A protein surface made of helix, strand and loop poses a mixed chemical problem. Its greasy side chains are favorable to bury, but the hydroxyls and backbone groups among them need new hydrogen bond partners once water is pushed aside. Here a nanobody faces such a surface on a DUF3219 family protein from Bacillales. The structures and binding effects below may be plausible, but all are computed rather than measured.

The target: MLQTDTHPTEVLLDHITIQAFNFTARTLKDEANGSERHLIGFDFVVAGPEQYHDITVHLYKQVFEVSVPSRQLSFTGTIHNYSTSIPKMTTGNDTVDFRLELIEKKA

The starting nanobody: QVQLQESGGGLVQPGGSLRLSCAASGSTSSIYIMGWYRQAPGKQREQVATIDRDGYTDYADSVKGRFTISRDNAKNTVYLQMNSLKPEDTAVYYCNAERERGGRVLAGSWGQGTQVTVSS

Predicted starting complex, target first:
């Protein structure tokens, strides 16, 4: 399974463009009514405190218009899972690794 | 499992001061970052100030020099001293706490918010 040599996947969260790695996408089916929801997961890297705070503040708005043009995916989503490496931004070259999973909002 | 309780909001005239407090309870030993965010009507929530476990602070440009965040680790409480308040500071102020687990920082907990109104 090739996991390390793929091109970044562009993921749009509203107006923010993310160059994502380790991108995955699947569809979850609701057993009660058969409706389907997208679930995507990906990693990305943020450099410097300004970008870190901009991304973090944006993620806390809770609801996003999500687009992944290369996969022809578009949906309104919420955070399914979110984690980062330890955000110690003591120099301008420090980075923070994000893992983000977004799930389509129930209708 | 972290619960946050804000206090200290109110009505104040321009140029005045307020001190907000946020007390954390529950699984507090894992808290890594605490901070204050605010949301004015019709606007997106924005970061005001954060402080991490090591005491590193970060401030929004609009509040630098006027607001000070501090932390009492023994009480798991953060404070926001707000001086030289302006009408533009009017907002609901939310406390946020992010926990660390297994070398990762997880999505945080929010308080219910406390209203700050700056008006003559």
């Amino acid at each position: 399974m090739l996991q390390t040599d793929t091109h970044p996947t562009e993921v749009l969260l509203d107006h923010i463009t993310i160059q994502a790695f380790n991108f995955t996408a699947r569809t979850l089916k609701d057993e009660a009514n058969g409706s389907e929801r997208h679930l995507i997961g990906f990693d990305f890297v943020v450099a410097g405190p300004e970008q870190y705070h901009d991304i973090t503040v944006h993620l806390y708005k809770q609801v996003f218009e999500v687009s992944v043009p290369s996969r022809q995916l578009s949906f309104t989503g919420t955070i399914h899972n979110y984690s980062t490496s330890i955000p110690k931004m003591t120099t301008g070259n420090d980075t923070v690794d994000f893992r983000l999973e977004l799930i389509e909002k129930k209708a | 499992q972290v619960q946050l309780q804000e206090s200290g909001g109110g009505l104040v005239q321009p140029g005045g001061s307020l001190r907000l407090s946020c007390a954390a309870s529950g699984s507090t030993s894992s808290i890594y970052i605490m901070g204050w965010y605010r949301q004015a009507p019709g606007k997106q929530r924005e970061q005001v100030a954060t402080i991490d476990r090591d005491g590193y602070t970060d401030y929004a440009d609009s509040v630098k020099g006027r607001f000070t965040i501090s932390r009492d680790n023994a009480k798991n409480t953060v404070y926001l001293q707000m001086n030289s308040l302006k009408p533009e500071d009017t907002a609901v102020y939310y406390c946020n706490a992010e926990r660390e687990r297994g070398g990762r920082v997880l999505a945080g907990s929010w308080g219910q918010g406390t209203q700050v109104t700056v008006s003559s």

Numbering runs sequentially along each chain, without an antibody scheme. At the start, the binder's CDR3 lies along the target's Y82 to T84 strand and, with CDR1, covers the following loop at I86 and P87. Framework, CDR2 and further CDR3 residues meet the target helix bearing H53, V57 and Y60. Each mutant is built on the best design so far and compared with it, and only improvements are kept.

The first mutant combines N96A and G108V in CDR3, and its predicted affinity is lower. Originally N96 grazes target Y60, while the backbone of G108 hydrogen bonds to it. The mutant cannot be placed reliably on the target. Valine may crowd a spot that suits glycine, but the two changes cannot be judged separately.

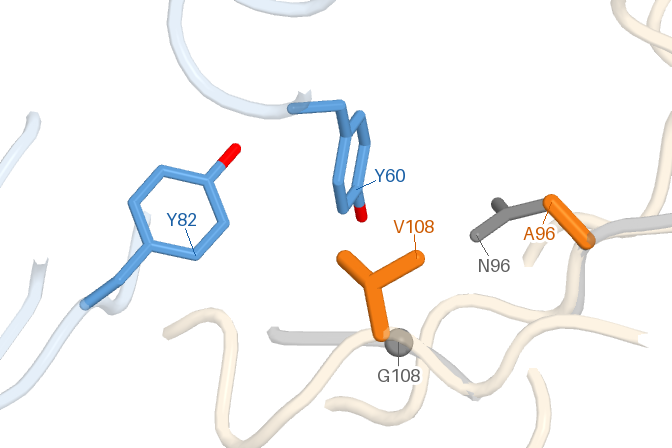
N96A and G108V laid onto the earlier pose near target Y60 and Y82, with old side chains gray, new ones orange and target residues blue. Throughout, dashed lines are the polar contacts of just the one model drawn; the description keeps to bonds found in a majority of the models.

R104L, also in CDR3, gives a poorer predicted binder. The arginine lies against target S83, T84 and S85, hydrogen bonding to the S83 side chain and the backbone of S83 and T84. Leucine's side chain can make none of these bonds, which may be why no dependable pose emerges.

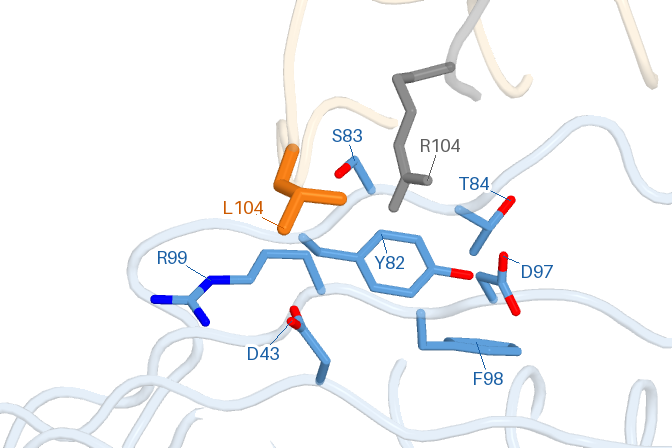
R104L laid onto the earlier pose beside target S83, T84 and D97.

With A107M in CDR3, the modelled interface improves. Alanine touches target Y82, and methionine keeps that contact while extending to I79. Its long, flexible side chain probably covers hydrophobic surface that a methyl group cannot reach. The change is carried forward.

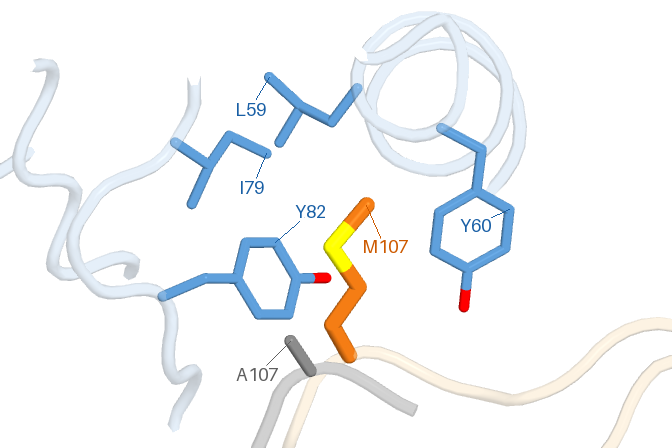
A107M among target L59, Y60, I79 and Y82.

Adding R104W to the best design so far makes predicted affinity much lower. Arginine hydrogen bonds to target S83 and T84, whereas the tryptophan mutant has no trustworthy placement. A rigid indole with a single donor seems a poor substitute for a flexible side chain with several.

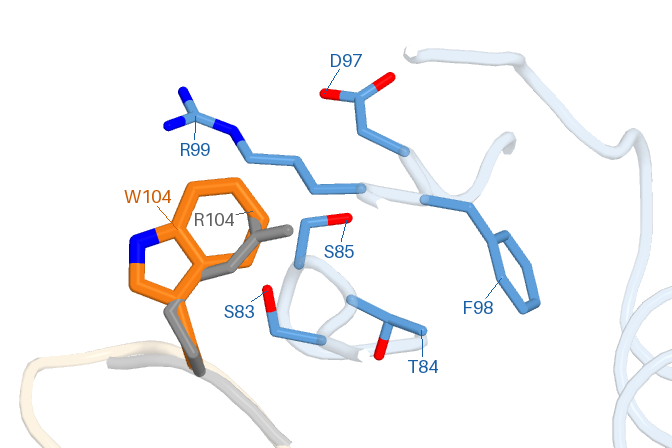
R104W near target S83, T84, S85 and D97.

V105L in CDR3 is predicted to stabilize the complex. Both residues make a backbone-to-backbone hydrogen bond with target T84 and rest against I86 and P87. Leucine may fill that space more snugly, though the unchanged partners do not establish this. Elsewhere, binder E100 leaves target I86, and binder R104 loses its bond to the T84 backbone. L105 joins M107 in the best design so far.

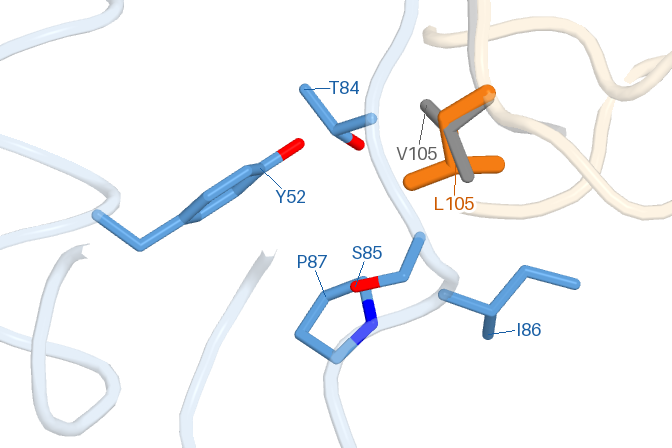
V105L beside target Y52, T84, I86 and P87.

At the neighboring CDR3 position, L106Y makes the modelled interface deteriorate. Leucine only brushes target Y82, while tyrosine settles against S83. Gaining a contact evidently need not help, and the contacts alone do not explain the loss.

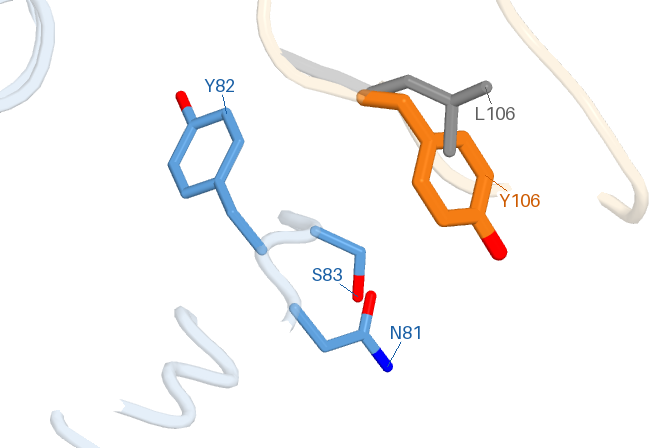
L106Y alongside target N81, Y82 and S83.

Together, R104F and L105F yield a far poorer predicted binder. The old pair supplies hydrogen bonds to target S83 and T84 and covers I86 and P87; the new pair has no reliable pose. Lost donors at 104 and extra bulk at 105 could each contribute.

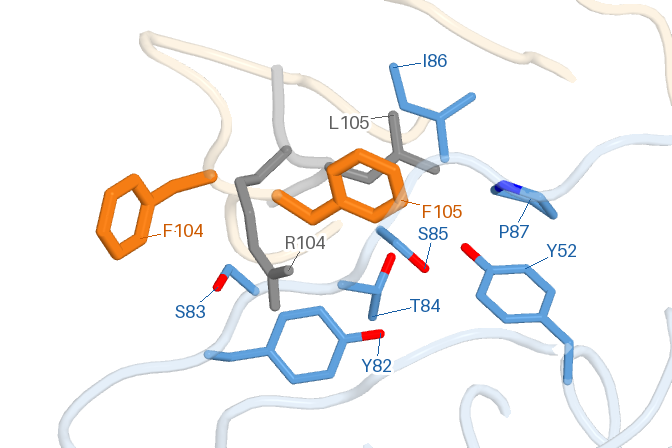
R104F and L105F laid onto the earlier pose along target Y82 to P87.

The combination of L105E and M107L is predicted to destabilize the complex greatly. Beforehand, L105 sits against target I86 and P87, and M107 against Q62, I79 and Y82. The mutant's contacts are uncertain. A charge facing a nonpolar patch is a likely liability, although the shorter reach of leucine at 107 may also matter.

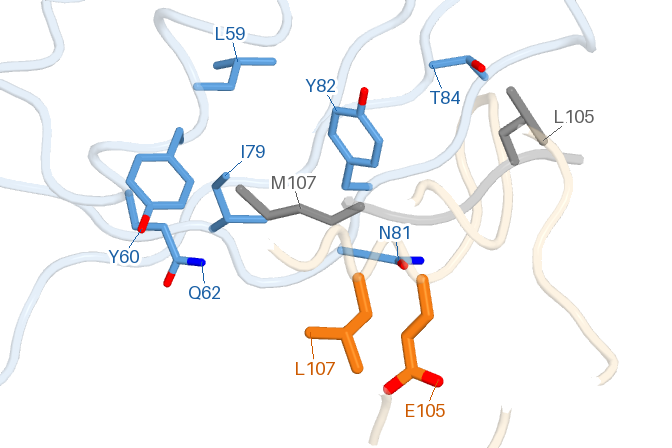
L105E and M107L laid onto the earlier pose near target Q62, I79, Y82 and T84.

In CDR2, Y56F leaves predicted affinity about the same. Either ring leans on target T90, suggesting that the tyrosine hydroxyl adds little. Binder M107 also picks up a contact with target Y60, without evident benefit. The best design so far keeps Y56.

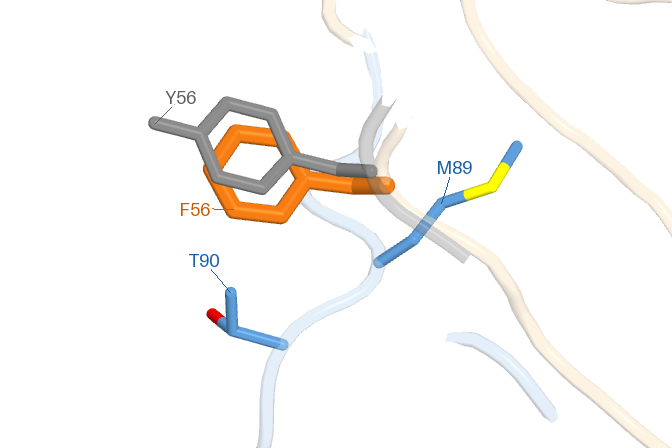
Y56F next to target M89 and T90.

Back in CDR3, L106N makes the modelled interface deteriorate sharply. Leucine skims target Y82, and asparagine skims both Y82 and S83. Farther off, the binder's framework Y37 loses a hydrogen bond to target H53. Such small local differences hardly account for the result, so leucine may serve to support the shape of the binder's loop.

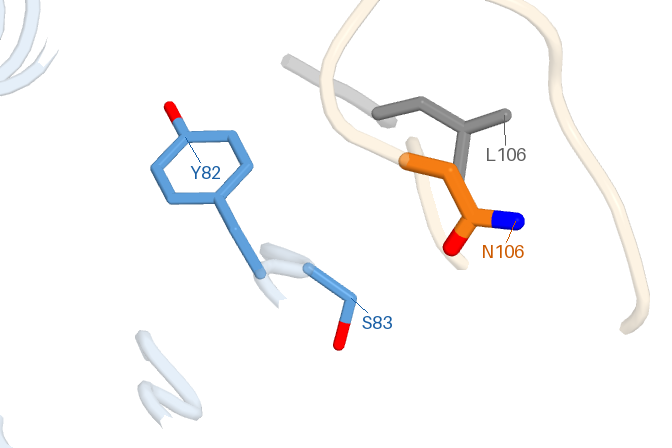
L106N beside target Y82 and S83.

With L105Y, predicted affinity is much lower. Leucine fits against target I86 and P87 while its backbone bonds to T84, but the tyrosine mutant finds no convincing pose. The large ring may be hard to accommodate with the two backbones close enough to pair.

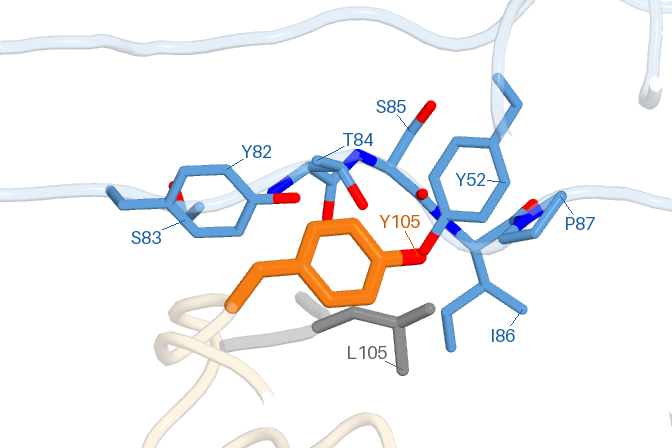
L105Y laid onto the earlier pose near target Y52, T84, I86 and P87.

Y32P, in CDR1, is predicted to destabilize the complex strongly. Proline touches target I86 just as tyrosine does. Binder T50 even gains a hydrogen bond to target H53, and binder E100 returns to I86. The contacts offer no explanation, but proline restricts the backbone and lacks an amide hydrogen, so it may strain CDR1.

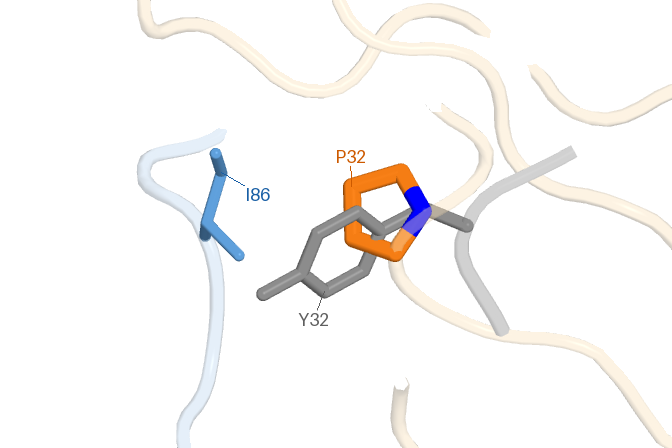
Y32P next to target I86.

L105T produces a poorer predicted binder. Threonine preserves the backbone bond to target T84 but gives up leucine's contacts with I86 and P87. Meanwhile binder E100 regains target I86, and binder D52 loses target M89. The backbone bond apparently works best with a hydrophobic side chain covering the adjacent loop.

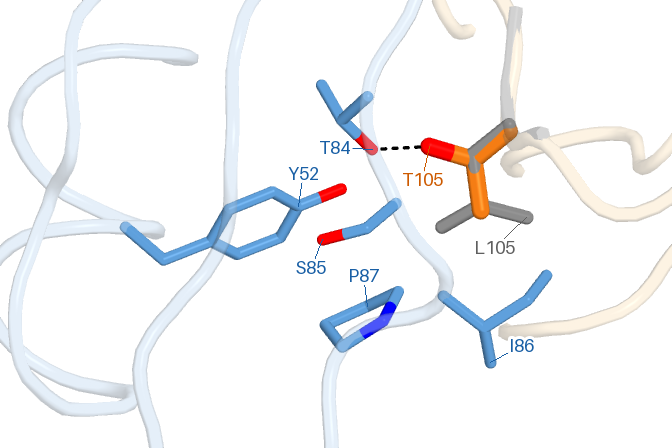
L105T near target T84, I86 and P87.

For R104Y in CDR3, predicted affinity is far lower. Arginine lies along target S83 and T84 and hydrogen bonds to both the side chain and backbone of S83, while the tyrosine mutant cannot be positioned with any certainty. One hydroxyl on a stiff ring probably cannot reproduce those bonds. Like leucine, tryptophan and phenylalanine, tyrosine also removes the positive charge, which may matter with target D97 nearby.

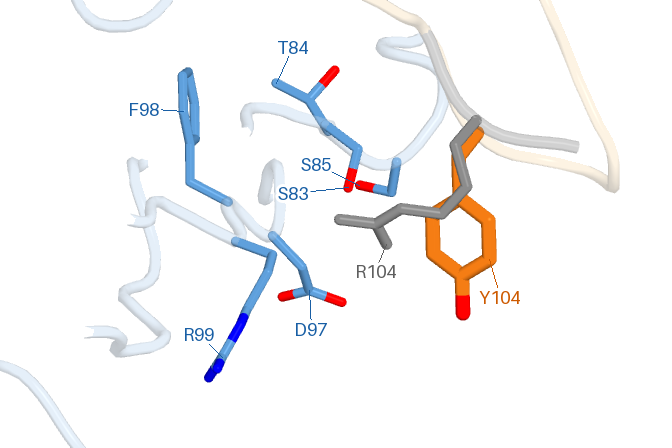
R104Y near target S83, T84, D97 and R99.

When Y56H and T57W arrive together in CDR2, the modelled interface improves. Y56 rests on target T90, whereas histidine only grazes M89 and T90. Binder position 57 moves the other way, from threonine's faint touch on M89 to tryptophan lying against T90. The indole may cover this loop better, but neither change is isolated, so the credit belongs to the pair. Both are carried forward.

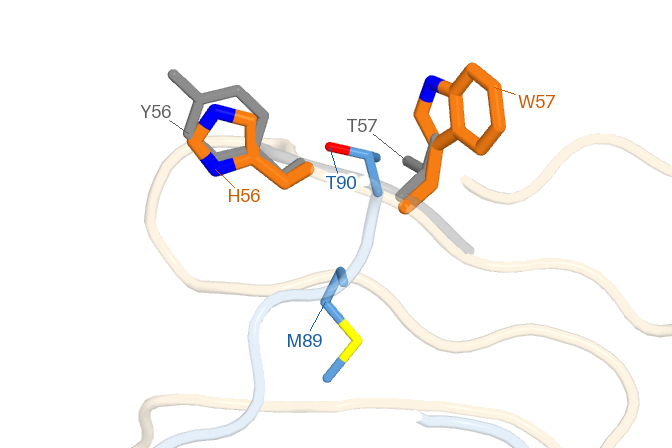
Y56H and T57W beside target M89 and T90.

L106F in CDR3 is predicted to destabilize the complex. In place of leucine's light touch on target Y82, phenylalanine presses against S83, as tyrosine does at this position. Binder Y37 also loses its hydrogen bond to target H53. Since both rings fare worse than leucine, their size or shape is a likelier cause than the tyrosine hydroxyl.

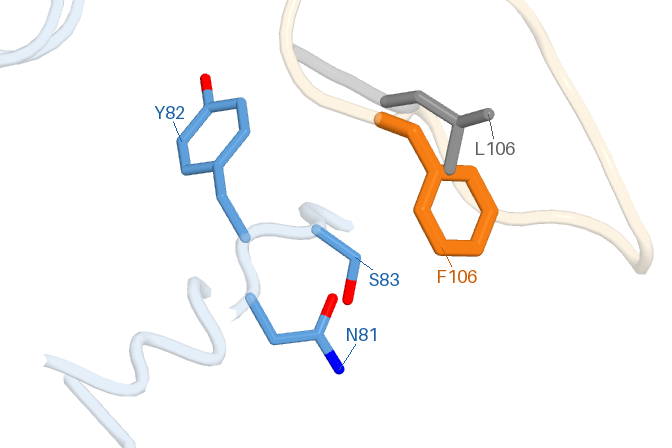
L106F alongside target N81, Y82 and S83.

On its own, L105E gives a much poorer predicted binder. Leucine covers target I86 and P87 and pairs its backbone with T84, but the glutamate mutant has no credible pose. Burying a carboxylate against these nonpolar residues would probably strip away its water with little in return. This change is thus enough for a large predicted loss without M107L, whose own effect remains unknown.

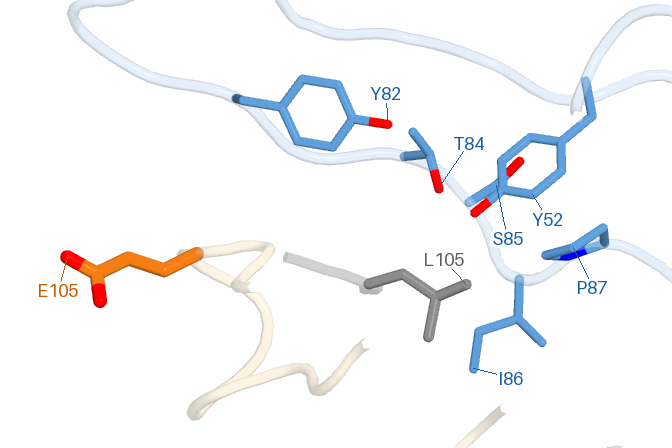
L105E laid onto the earlier pose near target Y52, T84, I86 and P87.

With H56N in CDR2 and L105F in CDR3, the modelled interface deteriorates badly. H56 starts out only brushing target M89 and T90, while L105 is seated against I86 and P87; where their replacements sit is unclear. Given the result for L105Y, the ring at 105 is the likelier cause, although phenylalanine is not tested alone there.

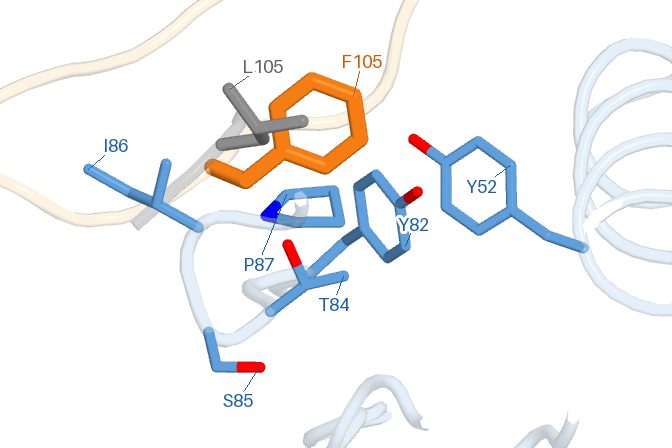
L105F near target Y52, T84, I86 and P87.

The best design overall carries Y56H, T57W, V105L and A107M. Its predicted affinity is far higher than that of the starting nanobody, and its interface is modelled with moderate confidence.

The final nanobody: QVQLQESGGGLVQPGGSLRLSCAASGSTSSIYIMGWYRQAPGKQREQVATIDRDGHWDYADSVKGRFTISRDNAKNTVYLQMNSLKPEDTAVYYCNAERERGGRLLMGSWGQGTQVTVSS

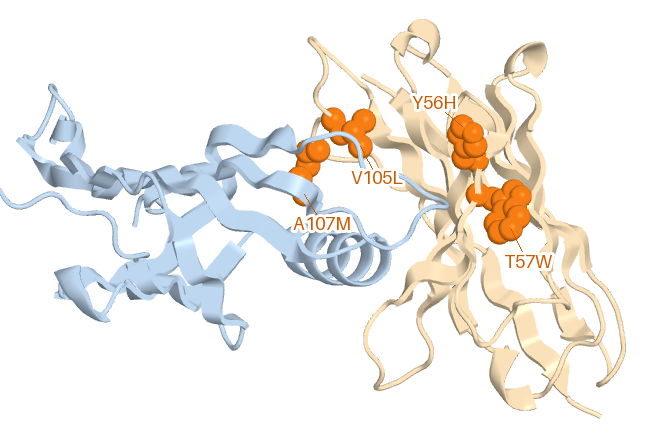
The whole final complex, with the target pale blue, the binder pale orange and the side chains that differ from the start as orange spheres.

Against this target, the predictions favor a CDR3 that meets the strand with hydrogen bonds and the patches on either side with nonpolar side chains of the right size. Binder position 104 prefers arginine, which in the final model bonds to target S83 and the backbone of D97. Position 105 pairs its backbone with target T84 and does best with leucine, a medium-sized aliphatic residue, over I86 and P87. At 107, the long, flexible methionine reaches target L59, I79 and Y82. L106 is preferred to every replacement tried, despite hardly meeting the target.

Around that core, the predictions favor H56 and W57 as a pair in CDR2, with the tryptophan against target T90. In CDR1, Y32 and I33 cover target I86, P87 and M89. The target helix receives hydrogen bonds at H53 from binder Y37 and D58 and at Y52 from binder E98, while binder R45 and W110 lie against its Y60, though none of the mutants tests these five binder positions.

The changes to avoid, by the same predictions, are leucine or an aromatic residue at 104; a ring, a negative charge or a small polar side chain at 105; a ring or asparagine at 106; and proline at 32. N96A with G108V is also unfavorable as a pair. Added hydrophobic bulk appears to pay off here where it fits the target's surface and leaves the binder able to hydrogen bond along the strand.